# Nanobody design against UPF0102 protein AMS18_06045

The target was UPF0102 protein AMS18_06045, from Gemmatimonadota.

Target sequence: MSLKSDPATWRDPRHRRGAAGEQVARQFLERQGWAVMSHRFRLGRLEVDLVARKGSLVSFIEVKTRSGAAFGSPLEAVTWQKKREIVRVAQGWMARFGRPEDVYRFDVIGVTMSGPVTKVTHVADAFRPGWR

Starting nanobody, numbered sequentially along the chain: QVQLVESGGGLVQAGDSLRLACAASGIDDSDNYMGWFRQAPGKEREYIARIRRSRGNTYYADSVKGRYTISRDNAKNTAYLQMNSLKPEDTANYYCAAWRPRSKGGQVQLIIYWGQGTQVTVSS

The two are predicted to dock like this:
Amino acid sequence: MSLKSDPATWRDPRHRRGAAGEQVARQFLERQGWAVMSHRFRLGRLEVDLVARKGSLVSFIEVKTRSGAAFGSPLEAVTWQKKREIVRVAQGWMARFGRPEDVYRFDVIGVTMSGPVTKVTHVADAFRPGWR
Amino acid sequence: QVQLVESGGGLVQAGDSLRLACAASGIDDSDNYMGWFRQAPGKEREYIARIRRSRGNTYYADSVKGRYTISRDNAKNTAYLQMNSLKPEDTANYYCAAWRPRSKGGQVQLIIYWGQGTQVTVSS
């Protein structure tokens, strides 16, 4: 069996395909004046794609990478389960790196790449943490 | 529908100047940005300059600041990149891009249109 066929060398395809979209999102944020603080910050098996700061504002960002077939379509809503996961990871980040003056927000960035066109959609304040 | 066509690339010697042009078609007269990126072999695409249609305000990457000048002819929807004091390190495929940030319903949207690239090679 070649190294290409070895199951141990296979990774989650989402990590490989999503990395390009996450790089686009990171560059977009940096061009908008954000400092990207963390990429794929993890709490156990949970993760958030990007954590970015602009002044006292810290945003936890879900990046949705879509194929060209989704170009022009609205971004799909973040599922209730995914929202809870992101909030839990964000609490871990806040405990470790947060400052008393920080204000927190949860954003979505959609990235669609289709031939010679890239579409980036930044949805500020895409969801709020639920009660408790 | 939107097309960007770069021209002006070529082989030059270190210290030479070169002027790239990017002609856009299918772009409306709305306020927008045009800019230049470059990609050297084996490297990530690098953002190097942009200019805003309405006010002409510019930005340059540190790697080209002082040597490159971006300008725009709004009547022709054409952006120009004047590249002076060229170095072998400037060798790359140069891409024009056009985009317009939009705010809609609490969202910021950015659609980036890319040209196909024009090669600049700077020999030592």

All structures and binding outcomes below were computational predictions, and none was measured.

## Design 1: G106Y

G106Y, in the binder's CDR3 loop, made for a worse predicted binder. It replaced a flexible glycine with a large aromatic residue. Neither this design nor its parent, the starting nanobody, could be placed reliably on the target, so no contacts explained the result. The change was dropped.

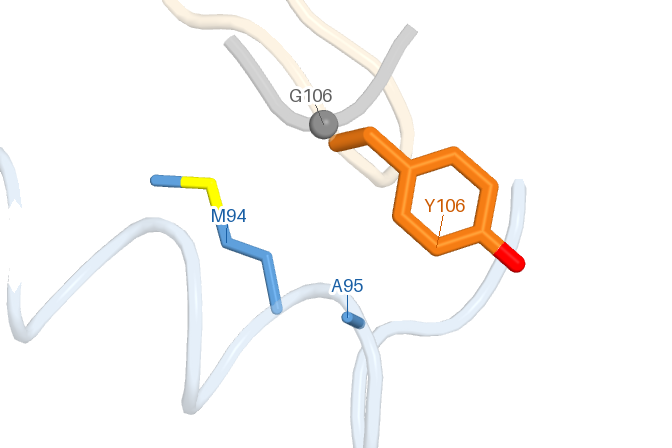
G106Y near target M94 and A95, with the parent laid onto the new pose, the old residue in gray, the new side chain in orange and target residues in blue. Throughout, dashed lines are the polar contacts of just the one model drawn; the description keeps to bonds found in a majority of the models.

## Design 2: L110F/I112L

With L110F/I112L, the binder's modelled hold on the target loosened. Both CDR3 positions stayed hydrophobic while changing shape, but the binding mode remained too uncertain to suggest a cause. The starting nanobody remained the parent.

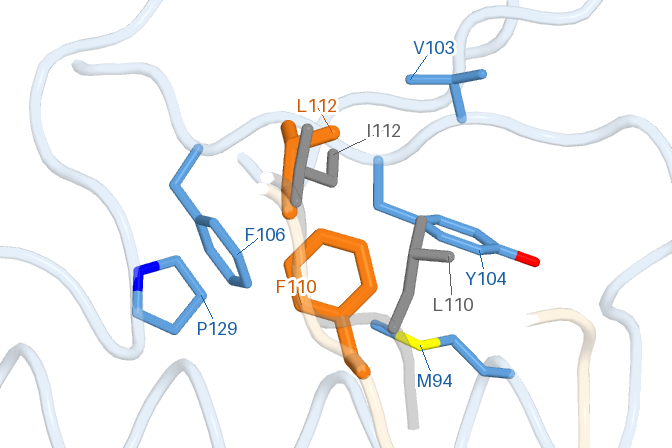
L110F/I112L near target M94, V103, Y104, F106 and P129, with the parent laid onto the new pose.

## Design 3: G106D/L110Q/I112F/Y113T

G106D/L110Q/I112F/Y113T came out a loser for predicted binding. The changes added a negative charge to CDR3, made position 110 polar and moved aromatic bulk from 113 to 112. Again there was no dependable interface to interpret, and none was kept.

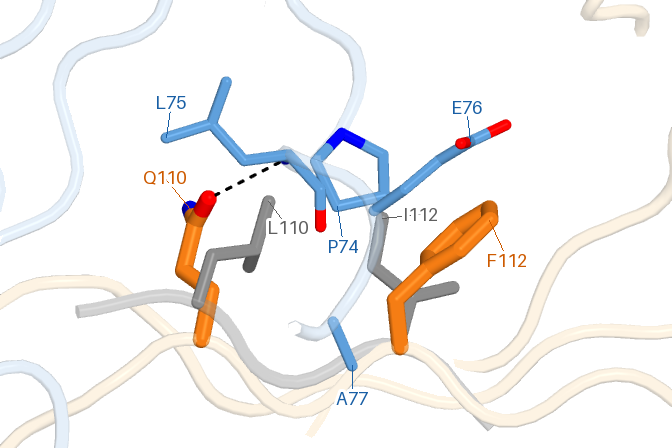
L110Q/I112F near target P74, L75, E76 and A77, with the parent laid onto the new pose.

## Design 4: Q109R/L110D

Predicted affinity for the Q109R/L110D variant went down. Opposite charges now sat at neighboring CDR3 positions, one of them replacing a hydrophobic leucine. The binder's position on the target was still unresolved, and the parent stayed.

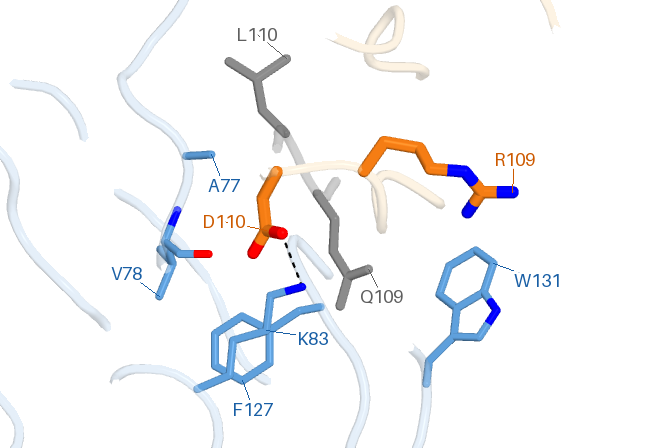
Q109R/L110D near target A77, V78, K83, F127 and W131, with the parent laid onto the new pose.

## Design 5: G106R/Q107E

Against the target, G106R/Q107E made for a better binder in the predictions. A credible complex appeared, with CDR3 lying along the target strand that runs from V117 to V123. Binder R106 formed a main-chain hydrogen bond with target A124, just beyond the strand, and also bonded to the backbone of target D125. Binder E107 rested against target T121 and V123.

Replacing glycine may have steadied the loop while supplying a long hydrogen-bond donor, although the effects of the two changes could not be separated. This design became the parent.

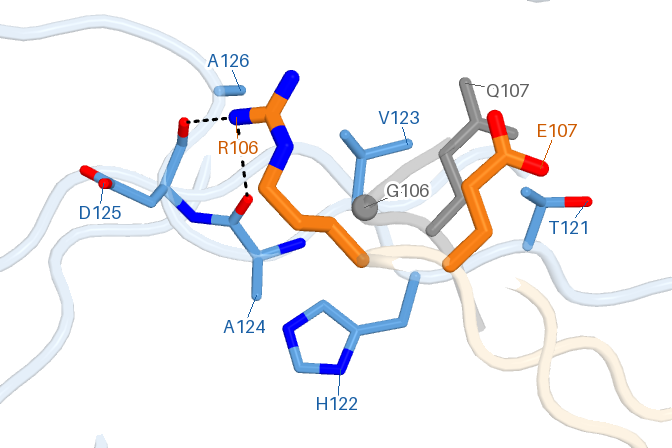
G106R/Q107E beside target residues T121 through A126.

## Design 6: V108T

With V108T, the predicted hold on the target tightened. In the parent, this CDR3 valine lay against F28, on a target helix, and paired its backbone with that of target H122. Threonine preserved the pairing but lost the F28 contact in this model.

Both residues are beta-branched and suit an extended strand, which may be why the swap was tolerated. The contacts did not explain why it helped. V108T was carried forward.

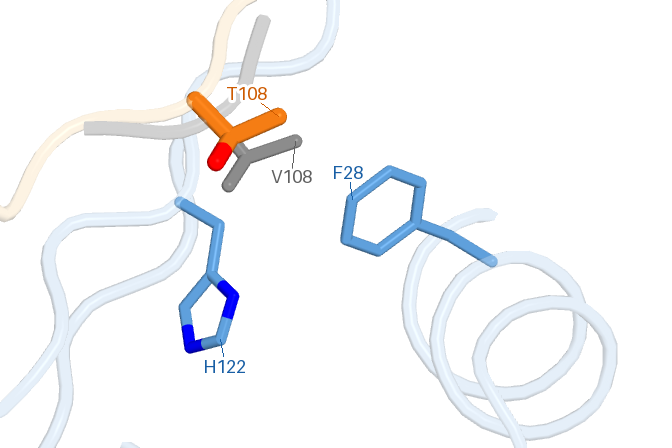
V108T with target F28 and H122.

## Design 7: P101V/K104R

P101V/K104R was a winner for predicted binding. Neither CDR3 position touched the target consistently, before or after. Further along the loop, binder L110 gained a contact with target V120, while binder I111 eased away from target K119.

The benefit was presumably indirect. Removing proline's backbone constraint might have let the loop settle differently, but the conservative lysine-to-arginine change could also have contributed. Both passed into the new parent.

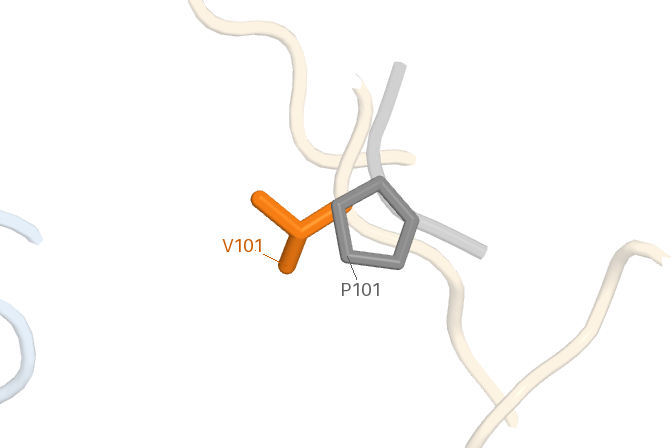
P101V, with no target residue near enough to be drawn.

## Design 8: Q109E

Predicted affinity for the Q109E variant stayed about the same. Binder Q109 had leaned on target T121, whereas the glutamate lay against target K119 and formed a salt bridge with it.

A new charge pair need not bring a net gain. Here the attraction may have been offset by the lost T121 contact and the cost of stripping water from charged groups. The parent kept Q109.

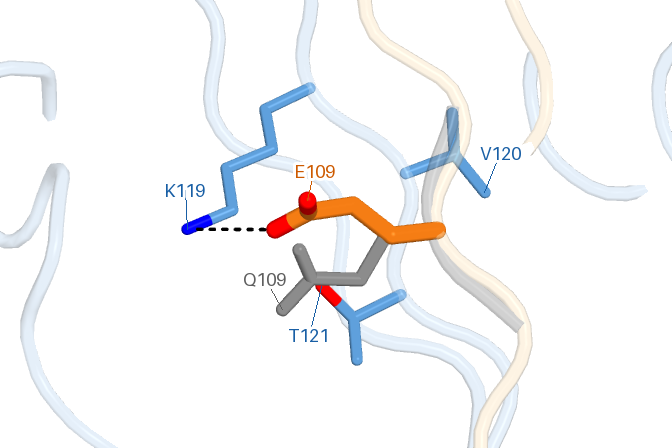
Q109E with target K119, V120 and T121.

## Design 9: E107I/I112Y

E107I/I112Y made for a poorer predicted binder. Binder position 107 exchanged its contact with target T121 for one with V123. Binder Y112, like the isoleucine before it, sat against target T118 and shared a backbone hydrogen bond with it. Elsewhere, binder Q109 gained a hydrogen bond to target T121, and binder I111 settled onto target K119.

These contacts did not account for the decline. Tyrosine may have fitted position 112 less well than the smaller isoleucine, but it was not tested alone. Neither change was adopted here.

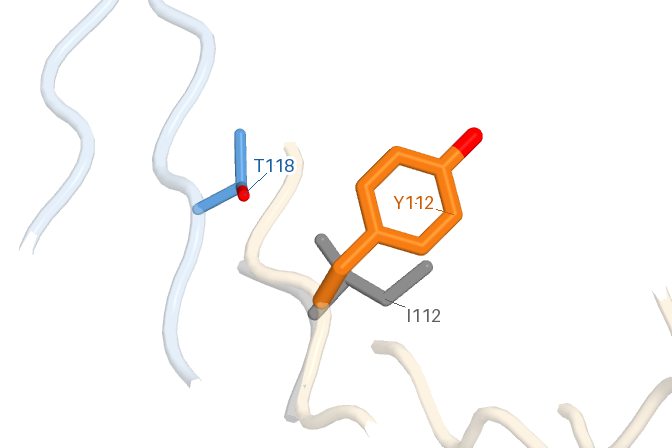
I112Y beside target T118.

## Design 10: R106L/L110N/I111R/Y113R

With R106L/L110N/I111R/Y113R, the computed hold loosened sharply, and the binder no longer had a reliable placement. In the parent, binder R106 had hydrogen-bonded to target A124, and binder L110 had nestled against target F28 and V120. Binder Y113 had rested on target V117, while I111 only grazed the target strand.

Putting polar asparagine against a hydrophobic patch was one plausible cause, and losing the arginine at 106 was another. The four changes could not be disentangled, and all were discarded.

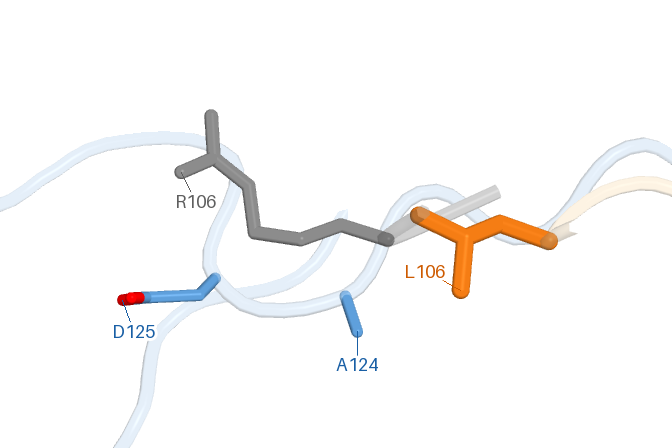
R106L near target A124 and D125, with the variant laid onto the parent's pose.

## Design 11: R106V/I111W

R106V/I111W was a loser in terms of expected binding. Binder V106 still touched target A124 and paired with its backbone, but lacked the additional hydrogen bond that arginine had made there. Binder W111 lay against target F71 and K119, where isoleucine had made only glancing contact with the strand.

The added aromatic contact may have failed to repay the lost bond, or the bulky tryptophan may have carried its own cost. The parent was retained.

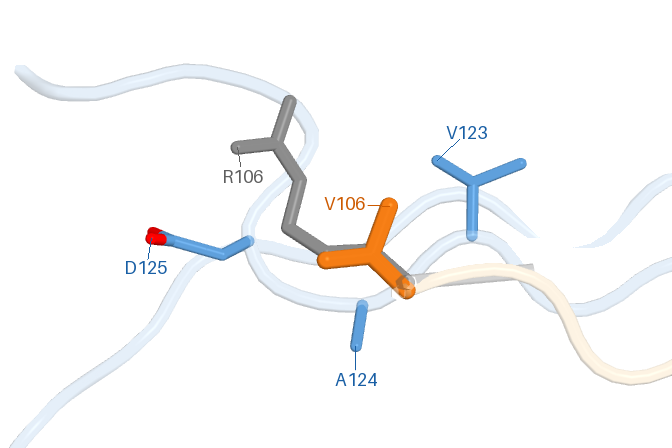
R106V with target V123, A124 and D125.

## Design 12: E107Y/Q109Y/L110W/Y113W

Predicted affinity for the E107Y/Q109Y/L110W/Y113W variant fell steeply, leaving no trustworthy complex. The parent's E107 and Q109 had both touched target T121, its L110 had met target F28 and V120, and its Y113 had met target V117.

So many large rings may have crowded a segment that needed to approach closely for backbone pairing, though no single change could be blamed. Design 7 remained the parent.

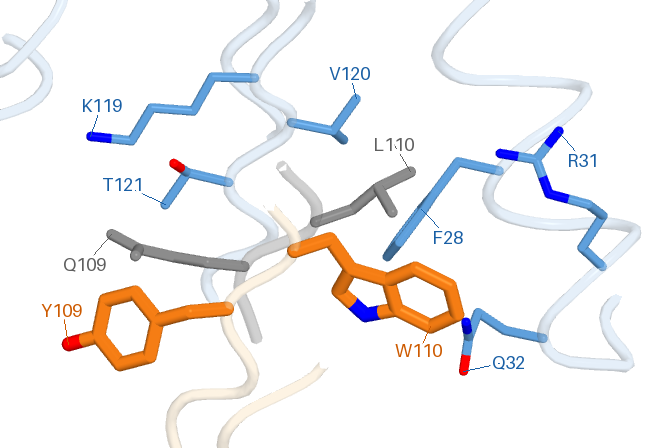
Q109Y/L110W near target F28, R31, Q32 and K119 through T121, with the variant laid onto the parent's pose.

## Design 13: R106G/I112Y

R106G/I112Y made for a far worse binder in the model. Glycine preserved the main-chain bond to target A124 but gave up arginine's other contacts with that residue. Binder Y112 maintained the interactions with target T118. Meanwhile, binder L110 lost its packing against target V120, and binder I111 gained packing against target K119.

I112Y had also appeared in the milder decline of design 9, which suggested that glycine did additional harm, perhaps by making the loop more flexible. The comparison was imperfect because design 9 also carried E107I. Both changes were dropped.

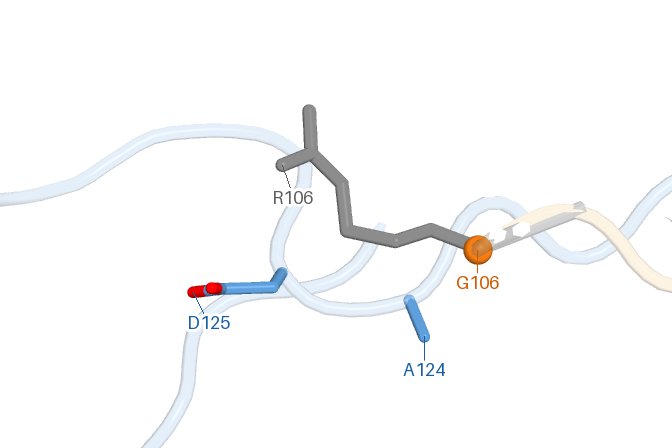
R106G with target A124 and D125.

## Design 14: E107L/T108L/Q109Y/L110D

With E107L/T108L/Q109Y/L110D, the predicted hold weakened greatly, and the binding mode became uncertain. In the parent, binder E107 and Q109 had contacted target T121. Binder T108 and L110 had both touched target F28 in that model, while pairing with the backbones of target H122 and V120, respectively.

Aspartate would be costly to bury against F28 and V120, and leucine at 108 removed a strand-favoring beta branch. Either could have contributed, as could the other changes. The parent stood.

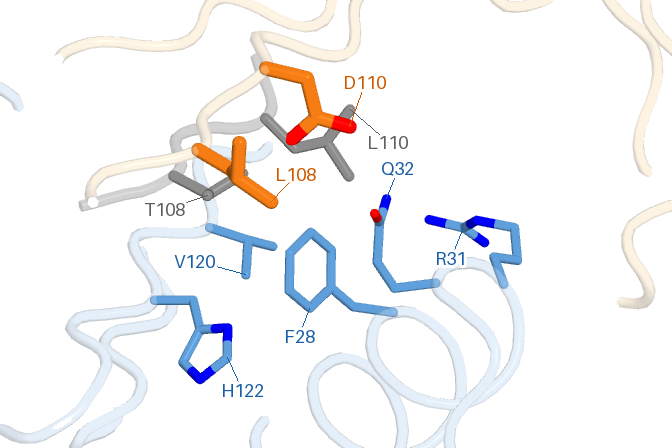
T108L/L110D near target F28, R31, Q32, V120 and H122, with the variant laid onto the parent's pose.

## Design 15: S103R/E107I/Q109E/Y113R

S103R/E107I/Q109E/Y113R came out a winner for predicted binding. Binder S103 had lacked a stable partner, but the longer arginine reached Q32 on the target helix and hydrogen-bonded to it. Binder I107 traded target T121 for the hydrophobic V123, and binder E109 left T121 for a salt bridge with target K119. Binder R113 only brushed target P116 and V117, giving up tyrosine's firmer contact with V117.

Q109E alone had been neutral, and E107I had belonged to a losing pair. The gain might therefore have come from the new arginines, or from moving the negative charge from 107 to 109, where it had a partner. All four changes entered the new parent.

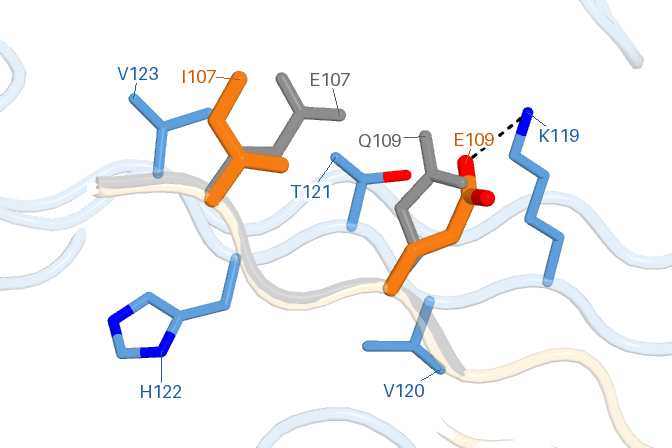
E107I/Q109E along target residues K119 through V123.

## Design 16: E109Y/L110M

Predicted affinity for the E109Y/L110M variant dropped a long way, and the binder shifted on the target. Position 109 lost its salt bridge with target K119, and the tyrosine lay against target F28 instead. Binder M110 rested on target T121 rather than F28 and V120, with backbone bonds to target V120 and H122.

The disturbance spread: binder E44 lost its hydrogen bond to target Q27, and binder R106 and T108 lost their packing against target A124 and F28, respectively. Tyrosine may have competed for the hydrophobic patch and pulled the strand out of alignment, although methionine could have shared responsibility. Neither change was kept.

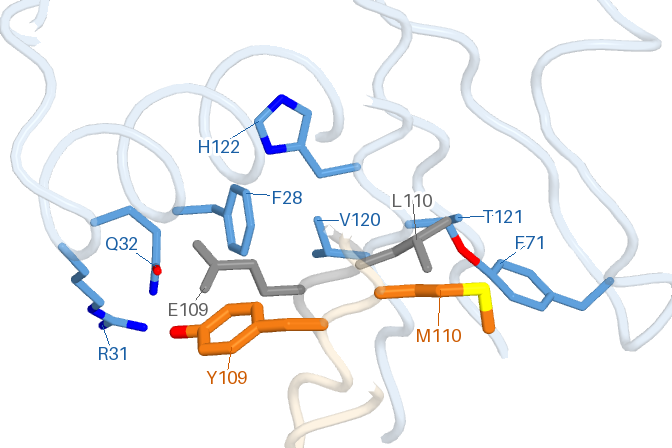
E109Y/L110M near target F28, R31, Q32, F71 and V120 through H122, with the parent laid onto the new pose.

## What the target wanted from a binder

Design 15 was the best overall, with far better predicted binding than the starting nanobody. It carried P101V/S103R/K104R/G106R/Q107I/V108T/Q109E/Y113R.

Final sequence: QVQLVESGGGLVQAGDSLRLACAASGIDDSDNYMGWFRQAPGKEREYIARIRRSRGNTYYADSVKGRYTISRDNAKNTAYLQMNSLKPEDTANYYCAAWRVRRRGRITELIIRWGQGTQVTVSS

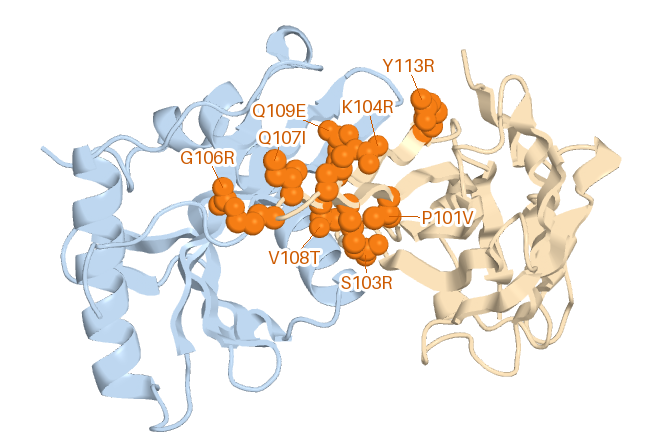
The whole final complex, with the target in pale blue, the binder in pale orange and side chains that differ from the start as orange spheres.

The predictions favored a CDR3 that ran alongside the target strand, backbone to backbone. Binder R106, T108, L110 and I112 paired with target A124, H122, V120 and T118, respectively, and framework W114 continued the pattern to target P116. The framework also met the target's helical surface, where binder E44 formed a salt bridge with R26, binder E44 and R45 hydrogen-bonded to Q27, and binder Y47 lay against R31.

The favored side chains were arginine at 106, able to bond to the target backbone, a small threonine at 108, leucine at 110 against target F28 and V120, and isoleucine at 112 against target T118. Arginine at 103 near target Q32, a hydrophobic residue at 107 facing target V123 and an acid at 109 facing target K119 were supported only as a group, together with R113. V101 and R104 were favored as a pair, without steady contacts of their own.

The predictions disfavored designs that replaced R106 with glycine or an aliphatic residue, put tyrosine at 109 or 112, or exchanged L110 for a polar, charged or aromatic residue or for methionine. Each of these warnings came from combined changes, so they pointed to risks rather than isolated causes. Overall, the models favored preserving the strand alignment and its compact hydrophobic contacts over adding aromatic bulk.